# Shaping an antibody against a LysR-type helix-turn-helix protein

The starting design is an antibody Fv with no reliably modelled position on its target, an HTH lysR-type domain-containing protein from a Clostridiales bacterium.

Target: MELEQLRHFTAAAEAGSFSAAARSLYISHSTICRSVSALEEELGVRLFERSSRDFRLTEAGEALLPQAQSLLDAAEKIKDGMKNARPAN

Starting Fv: VH: QVQLQQSGPELVRPGVSVKISCKGSGYTFKRHELHWVKQSHAKSLEWIGVFYTGLSKKNYNQKFKGRATMTVDKSSSTAYMELARLTSEDSAIYYCARIQYGENDSVSGAYWGQGTSVTVSS VL: DIVLTQSPASLAVSLGQRATISCRASESLNDGGINFLNWFQQKPGQPPKLLISAASNLASGVPARFIGSGSGTDFSLNIHPVEEDDTAMYFCQQVGRNPETFGGGTKLEIK

Structure prediction before any mutation:
Amino acid sequence: MELEQLRHFTAAAEAGSFSAAARSLYISHSTICRSVSALEEELGVRLFERSSRDFRLTEAGEALLPQAQSLLDAAEKIKDGMKNARPAN
Amino acid sequence: QVQLQQSGPELVRPGVSVKISCKGSGYTFKRHELHWVKQSHAKSLEWIGVFYTGLSKKNYNQKFKGRATMTVDKSSSTAYMELARLTSEDSAIYYCARIQYGENDSVSGAYWGQGTSVTVSS
Amino acid sequence: DIVLTQSPASLAVSLGQRATISCRASESLNDGGINFLNWFQQKPGQPPKLLISAASNLASGVPARFIGSGSGTDFSLNIHPVEEDDTAMYFCQQVGRNPETFGGGTKLEIK
């Protein structure tokens, strides 16, 4: 499981569209779809509902979303903490 | 019923700014794109930019970057687009549009405001 | 920027006949088997209305006589049979690449 897969999942869930998430991240639609599918395969669950007219998370997707957001936020805080530990330029 | 109500017509002098509002109702769509589009003389359409409401992220057409500012007030379900340093070439109808996508990137909802006419005259 | 070239710029079609509008993109709009092209109808004094998404997907509430087809760089909108209510401007739009861009429009008139 990669941080990038969680970024793609979270972006799609928050944007409400794979296309919108792809455009907001400056990556191709096929890249984000393959990334999320790989995450689903590794976790052994579907994260998004199939055949829905509306974009929707599964129960597993709803459970993952806050955890993915928390992990990504923690990663950003680690990076910011390293910048604050550096001597001033 | 999703509806987008835009602010009324603007008649302004060159060099000033205009701020257009777009108030949404029928709040059953939590995740959508909010686009701004300019329609000038000869019916030509230009994309100004998009606000991704779920991500609080925005992309501008480079042609408008630095002059256009898109904002959203989620508490009032109102979006704004401010265009600065107006010239006569900015005289146009400005639309907001909400695009809702389904799982397979099919459009499940496409809703346009009624348009806001901006006239820039000396 | 992706340039969308529509043709013809205008056409007049007898009631009940077929109207064909072409849209050509300067770069392929296909990504992973999806063609990121929309078709819009705009009547005078009204905002645009979505007809077709993803090159061929009919929007909700749009009659089946509107048929979008094509892939890659070449797309068409067919209207058959043409009805009097179809008098409007028609635009293609690409949404696969920033900035999003529109075709120059095609005016359809019914005789």
């Amino acid at each position: 499981m990669e941080l990038e897969q969680l970024r793609h999942f979270t972006a799609a869930a928050e944007a409400g569209s794979f296309s919108a998430a792809a455009r907001s991240l400056y990556i191709s639609h096929s890249t984000i779809c393959r990334s999320v599918s790989a995450l689903e395969e590794e976790l052994g669950v579907r994260l998004f509902e199939r055949s829905s007219r509306d974009f929707r998370l599964t129960e597993a997707g709803e459970a993952l979303l806050p955890q993915a957001q928390s992990l990504l936020d923690a990663a950003e805080k680690i990076k910011d903490g390293m910048k604050n530990a550096r001597p001033a330029n | 019923q999703v509806q987008l109500q835009q602010s009324g017509p603007e008649l302004v002098r060159p060099g000033v700014s205009v701020k257009i509002s777009c108030k949404g109702s029928g709040y059953t769509f939590k995740r959508h794109e909010l686009h701004w589009v300019k329609q000038s003389h000869a019916k030509s359409l230009e994309w100004i930019g998009v606000f991704y409401t779920g991500l609080s992220k925005k992309n501008y057409n480079q042609k408008f970057k630095g002059r256009a500012t898109m904002t959203v007030d989620k508490s009032s379900s109102t979006a704004y687009m401010e265009l600065a340093r107006l010239t006569s070439e900015d005289s146009a109808i400005y639309y907001c549009a909400r695009i809702q996508y389904g799982e397979n990137d099919s459009v499940s909802g496409a809703y346009w405001g009624q348009g806001t006419s901006v006239t820039v005259s000396s | 920027d992706i340039v969308l070239t529509q043709s013809p710029a205008s056409l007049a079609v007898s009631l009940g006949q077929r109207a064909t509008i072409s849209c050509r993109a300067s770069e392929s709009l296909n990504d992973g088997g999806i063609n990121f092209l929309n078709w819009f109808q705009q009547k005078p004094g009204q905002p645009p209305k979505l007809l077709i998404s993803a090159a061929s997907n009919l929007a909700s509430g749009v009659p089946a006589r509107f048929i979008g087809s094509g892939s890659g760089t070449d797309f068409s909108l067919n209207i058959h049979p043409v009805e009097e209510d179809d008098t409007a401007m028609y635009f293609c739009q690409q949404v696969g690449r920033n900035p999003e861009t529109f075709g120059g429009g095609t005016k359809l008139e019914i005789k």

Nothing here has been made or assayed; structures and binding effects alike are predictions. HC and LC mark the antibody's heavy and light chains, each numbered sequentially. Every variant builds on the template, the best design so far, and only improvements carry forward.

## 1. Three loops

Q: Is predicted binding lost with HC R31->H, Y52->F and G54->I, plus LC D31->Y?

A: Yes, it declines. Neither design docks convincingly, so contacts cannot say why.

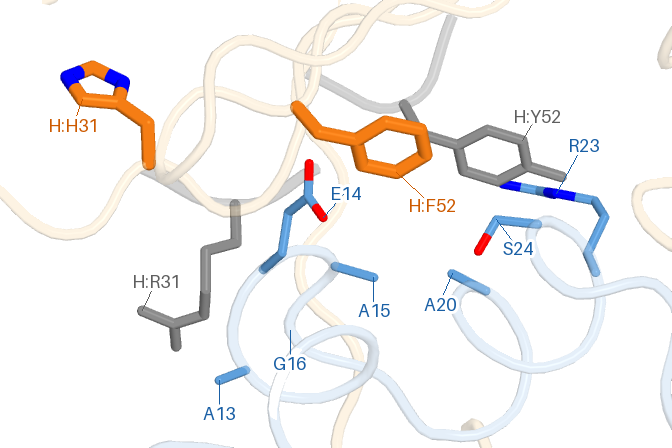
HC R31->H and Y52->F near target E14 and R23, with old side chains gray, new ones orange and target residues blue. Only one of the repeated predictions is pictured each time, with dashes for its possible hydrogen bonds; the text goes by what most predictions agree on, which may be fewer bonds.

## 2. Polar replacements

Q: True or false: HC R31->S with LC V95->Q alters predicted binding very little.

A: True. Placement remains uncertain, and the template stays.

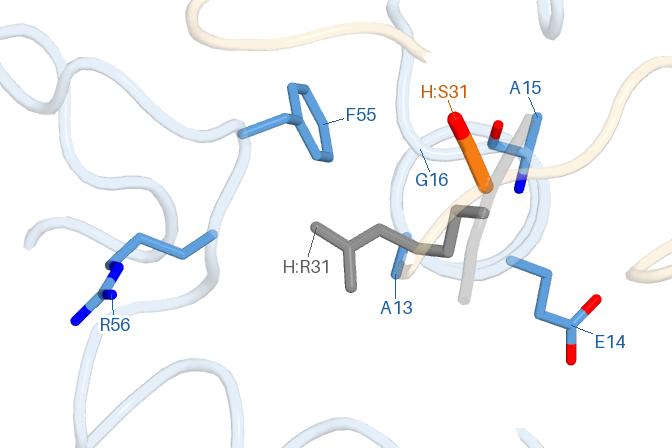
HC R31->S near target E14 and A15.

## 3. CDR-H2

Q: Consider HC L55->V with N59->F. Do they raise, lower or preserve predicted binding?

A: They lower it, with no dependable interface to explain why.

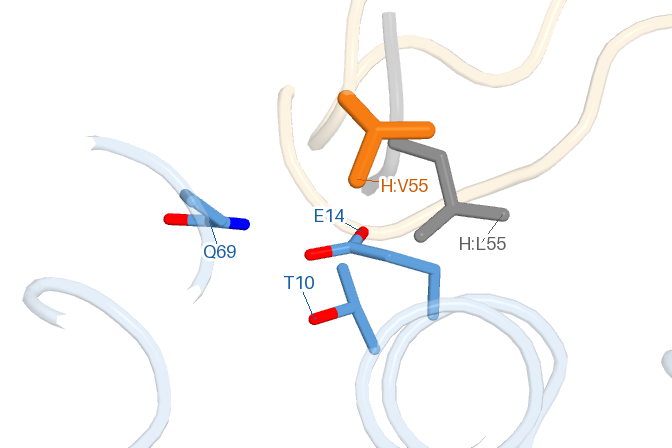
HC L55->V near target T10 and E14, with the old binder overlaid on the new pose.

## 4. Aspartate to methionine

Q: Is predicted binding lost with HC D105->M, in CDR-H3?

A: No, it's gained, and this becomes the template. The antibody now takes a definite position, with the methionine against target S19. A neutral, flexible side chain is probably easier to bury here than a carboxylate.

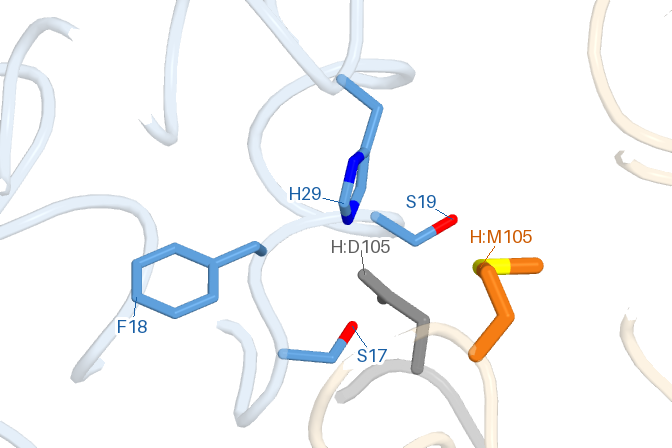
HC D105->M near target S19 and H29.

## 5. Both chains

Q: HC G54 grazes target E14, HC K57 brushes target S24 and L25, HC S106 has no stable partner, and LC F36 rests on target H29. True or false: HC G54->D, K57->R and S106->T with LC F36->L barely alter predicted binding.

A: False; it deteriorates. The antibody shifts, and the arginine meets target S24 and forms a salt bridge with target E14. The other new residues find no lasting partners. Losing contacts with target H29, A20 and R23 may outweigh the gains.

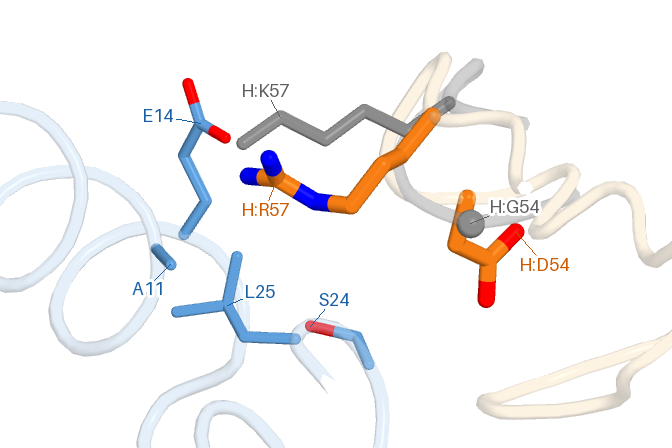
HC K57->R and G54->D near target E14 and S24, with the old binder overlaid on the new pose.

## 6. Tyrosine to glycine

Q: Consider HC Y101->G, where the tyrosine only skims target G16, S17 and R23. Does it raise, lower or preserve predicted binding?

A: It lowers it sharply, leaving no credible docking. The ring may brace CDR-H3, whereas glycine would loosen the loop.

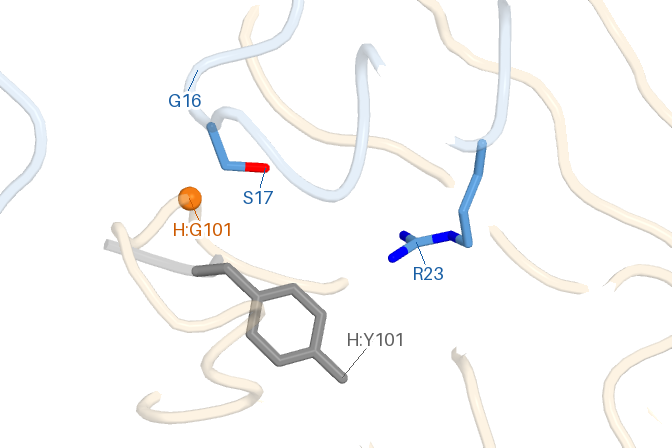
HC Y101->G near target G16, S17 and R23.

## 7. Both third loops

Q: HC E103 lies against target R50, and LC V95 just reaches target R23. Is predicted binding lost with HC E103->Y and LC V95->L?

A: No, it's gained, and both join the template. Tyrosine adds target F18 while retaining R50, and the longer leucine settles against target R23. Fuller nonpolar packing is the likely benefit, though neither change is tried alone.

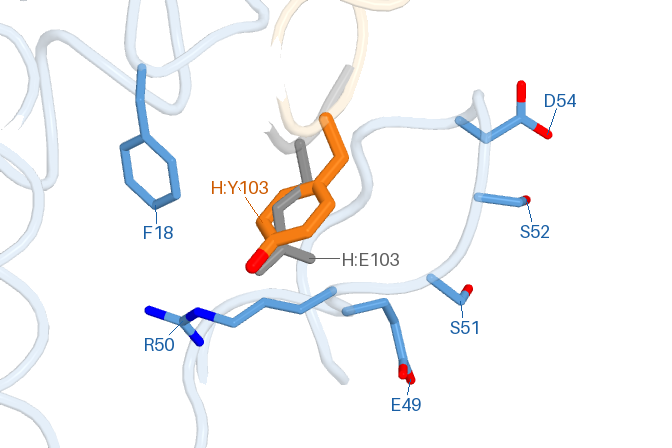
HC E103->Y near target F18 and R50.

## 8. More polar side chains

Q: HC Y101 skims target G16, S17 and R23, and HC V107's backbone hydrogen-bonds to target R53. LC F36 and L95 rest on target H29 and R23, respectively. True or false: HC Y101->Q and V107->H with LC F36->Q and L95->E barely alter predicted binding.

A: False; it deteriorates severely, and placement becomes uncertain. Stripping so much aromatic and aliphatic surface plausibly undoes the packing.

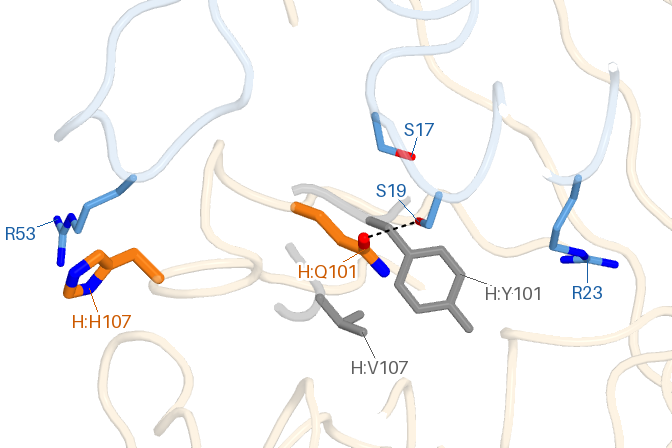
HC Y101->Q and V107->H near target S17, R23 and R53.

## 9. Serine to tyrosine

Q: Consider HC S108->Y, where the serine has no consistent target contact. Does it raise, lower or preserve predicted binding?

A: It lowers it. The ring reaches target D54, but LC N98 lets go of target Y26, perhaps an unfavorable trade.

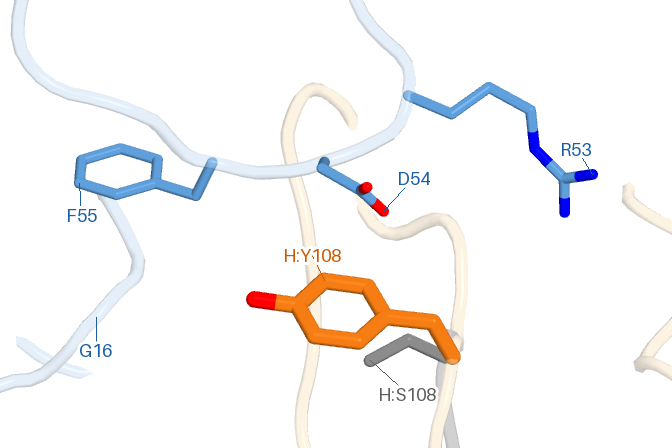
HC S108->Y near target R53 and D54.

## 10. Arginine to tyrosine

Q: HC R31, in CDR-H1, lightly touches target A13 through G16. Is predicted binding lost with HC R31->Y?

A: Yes, it declines steeply, and no clear pose remains. A rigid ring may fit this helix end poorly, and a positive charge near target E14 is gone.

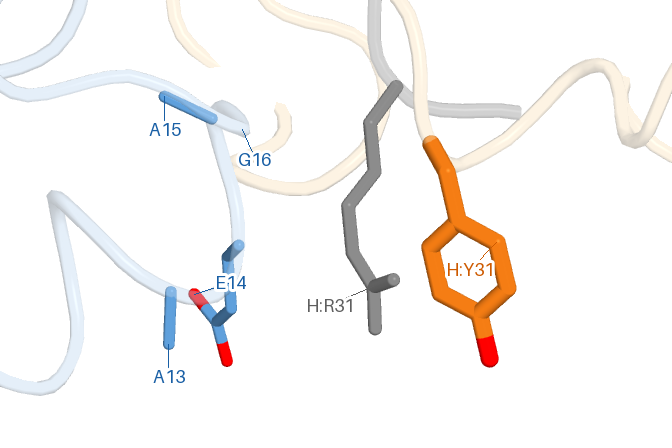
HC R31->Y near target A13 through G16.

## 11. Two glycines

Q: HC G54 grazes target E14, while HC G102 brushes target S17, R53 and F55. True or false: HC G54->Y with G102->R alters predicted binding very little.

A: False; it falls greatly, with no trustworthy docking. Either site may need glycine's small size or backbone freedom.

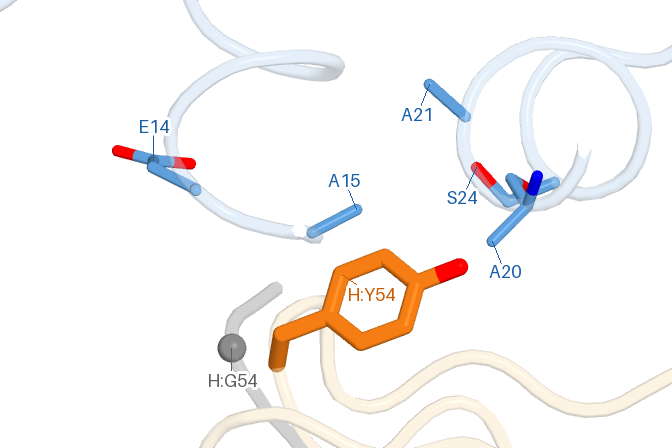
HC G54->Y near target E14, A15 and S24.

## 12. Leucine and valine

Q: HC L55 nestles against target A11, E14 and A15, and HC V107's backbone bonds to target R53. Consider HC L55->V with V107->Q. Do they raise, lower or preserve predicted binding?

A: They lower it markedly, and the pose becomes unreliable. Valine may be too short to reach the target's alanines, but the glutamine could also be responsible.

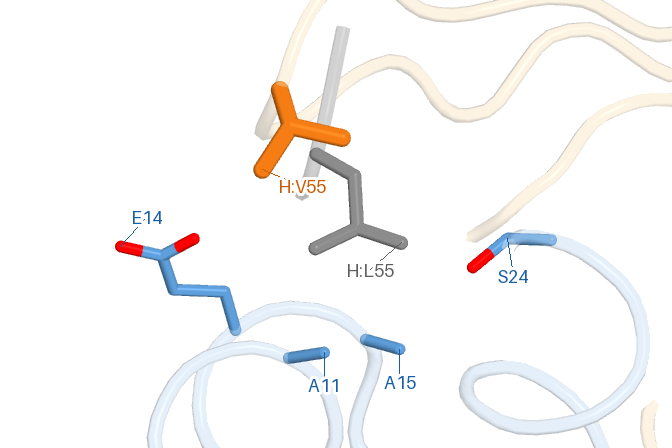
HC L55->V near target A11, E14 and A15, with the variant overlaid on the earlier pose.

## 13. Charges and a ring

Q: HC R31 skims target A13 through G16, LC G32 grazes target S30, and HC S108 and LC G33 lack stable partners. Is predicted binding lost with HC R31->K and S108->Y plus LC G32->D and G33->D?

A: No, it's gained, and all four enter the template. LC D32 meets target S30 and forms a salt bridge with target R34, while LC D33 stays unengaged. HC K31 rests on target E14, HC Y108 covers target R53 and D54, and HC Y103 adds target E49 and F55.

Complementary charge may help, but no change can claim the credit. HC S108->Y alone is unfavorable in variant 9, so it either depends on context or is carried by the others.

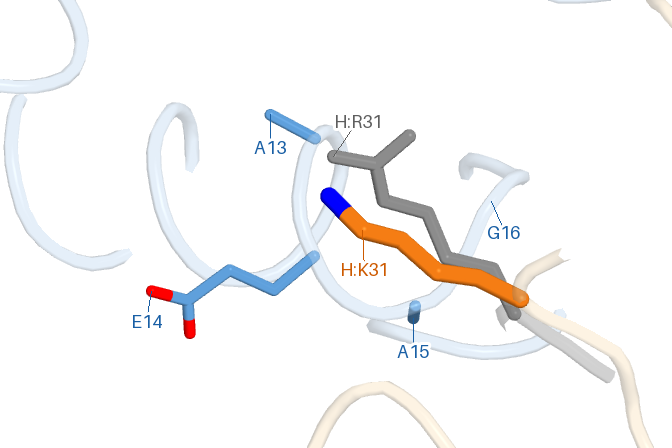
HC R31->K near target E14 and A15.

## 14. Glutamate to threonine

Q: LC E100, in CDR-L3, forms a salt bridge with target R23. True or false: LC E100->T alters predicted binding very little.

A: False; it deteriorates sharply. Threonine finds no steady partner, and HC E33 and N59 lose contacts, despite gains in CDR-H3. The charge pair probably anchors the surrounding interface.

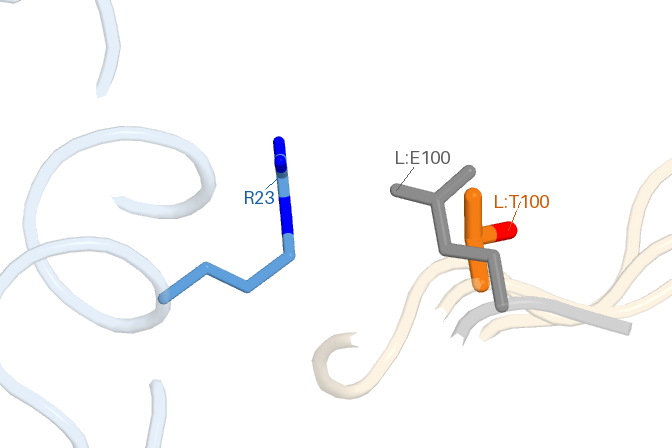
LC E100->T near target R23.

## 15. Methionine to aspartate

Q: Consider HC M105->D, where the methionine lies against target S19. Does it raise, lower or preserve predicted binding?

A: It lowers it greatly, although aspartate hydrogen-bonds to target F18, S19 and H29. Elsewhere, some packing against target E14, A20 and Y26 disappears. The new bonds may not repay the cost of pulling a charge out of water, consistent with variant 4.

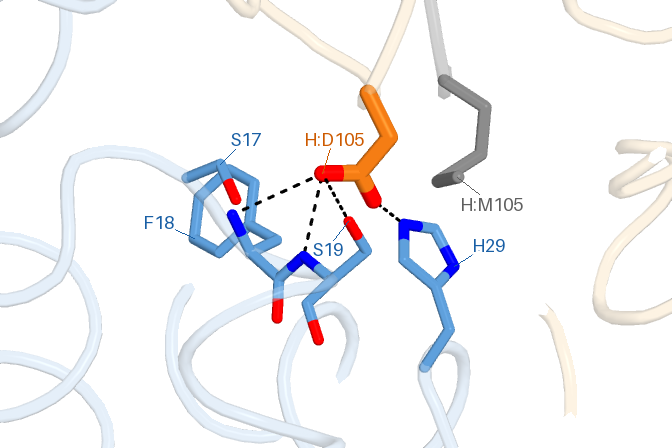
HC M105->D near target F18, S19 and H29.

## 16. Asparagine and aspartate

Q: HC N59 hydrogen-bonds to target Y26 and the R23 backbone, and LC D31 to target S30 and the H29 backbone. Is predicted binding lost with HC N59->S and LC D31->F?

A: Yes, it declines drastically, leaving no convincing pose. Serine may fall short of asparagine's partners, and phenylalanine's ring cannot replace aspartate's hydrogen bonds; either could explain the drop.

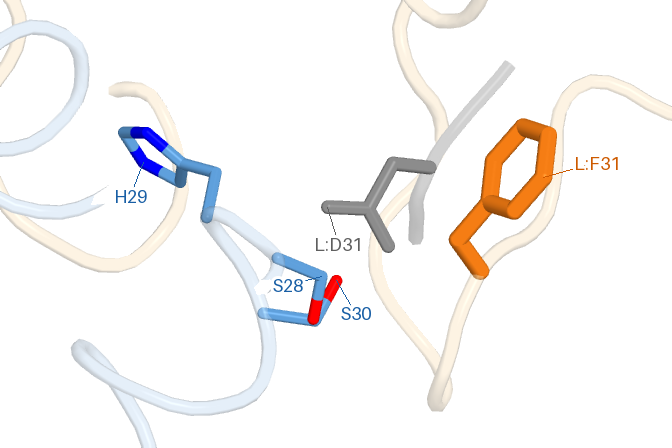
LC D31->F near target S28, H29 and S30.

## What this target wants

Variant 13 is the best design, with predicted binding far better than the start's. It carries HC R31->K, E103->Y, D105->M and S108->Y, plus LC G32->D, G33->D and V95->L.

Final Fv: VH: QVQLQQSGPELVRPGVSVKISCKGSGYTFKKHELHWVKQSHAKSLEWIGVFYTGLSKKNYNQKFKGRATMTVDKSSSTAYMELARLTSEDSAIYYCARIQYGYNMSVYGAYWGQGTSVTVSS VL: DIVLTQSPASLAVSLGQRATISCRASESLNDDDINFLNWFQQKPGQPPKLLISAASNLASGVPARFIGSGSGTDFSLNIHPVEEDDTAMYFCQQLGRNPETFGGGTKLEIK

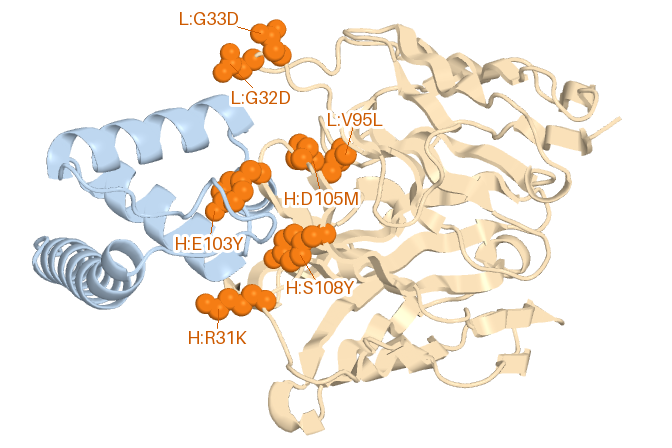
The final complex, with the target pale blue, the antibody pale orange and side chains that differ from the start as orange spheres.

The predictions favor surrounding target R23 with acids at LC E100 and HC E33, packing from HC Y52 and LC L95, and an amide at HC N59 that also reaches target Y26. Acidic LC D31 and D32 suit the target helix bearing S30 and R34.

Elsewhere they favor nonpolar and aromatic surface: HC M105 on target S19, HC Y103 among target F18, F48, R50 and F55, HC L55 on target A11 and A15, and LC F36 on target H29. Keep tyrosine at HC 101 and, probably, a flexible positive side chain at HC 31, near target E14.

They argue against aspartate at HC 105, a ring at HC 31, removing the acid at LC 100 and, less certainly, enlarging HC G54 or G102. A lightly touching residue can matter greatly, and extra contacts do not guarantee stronger predicted binding.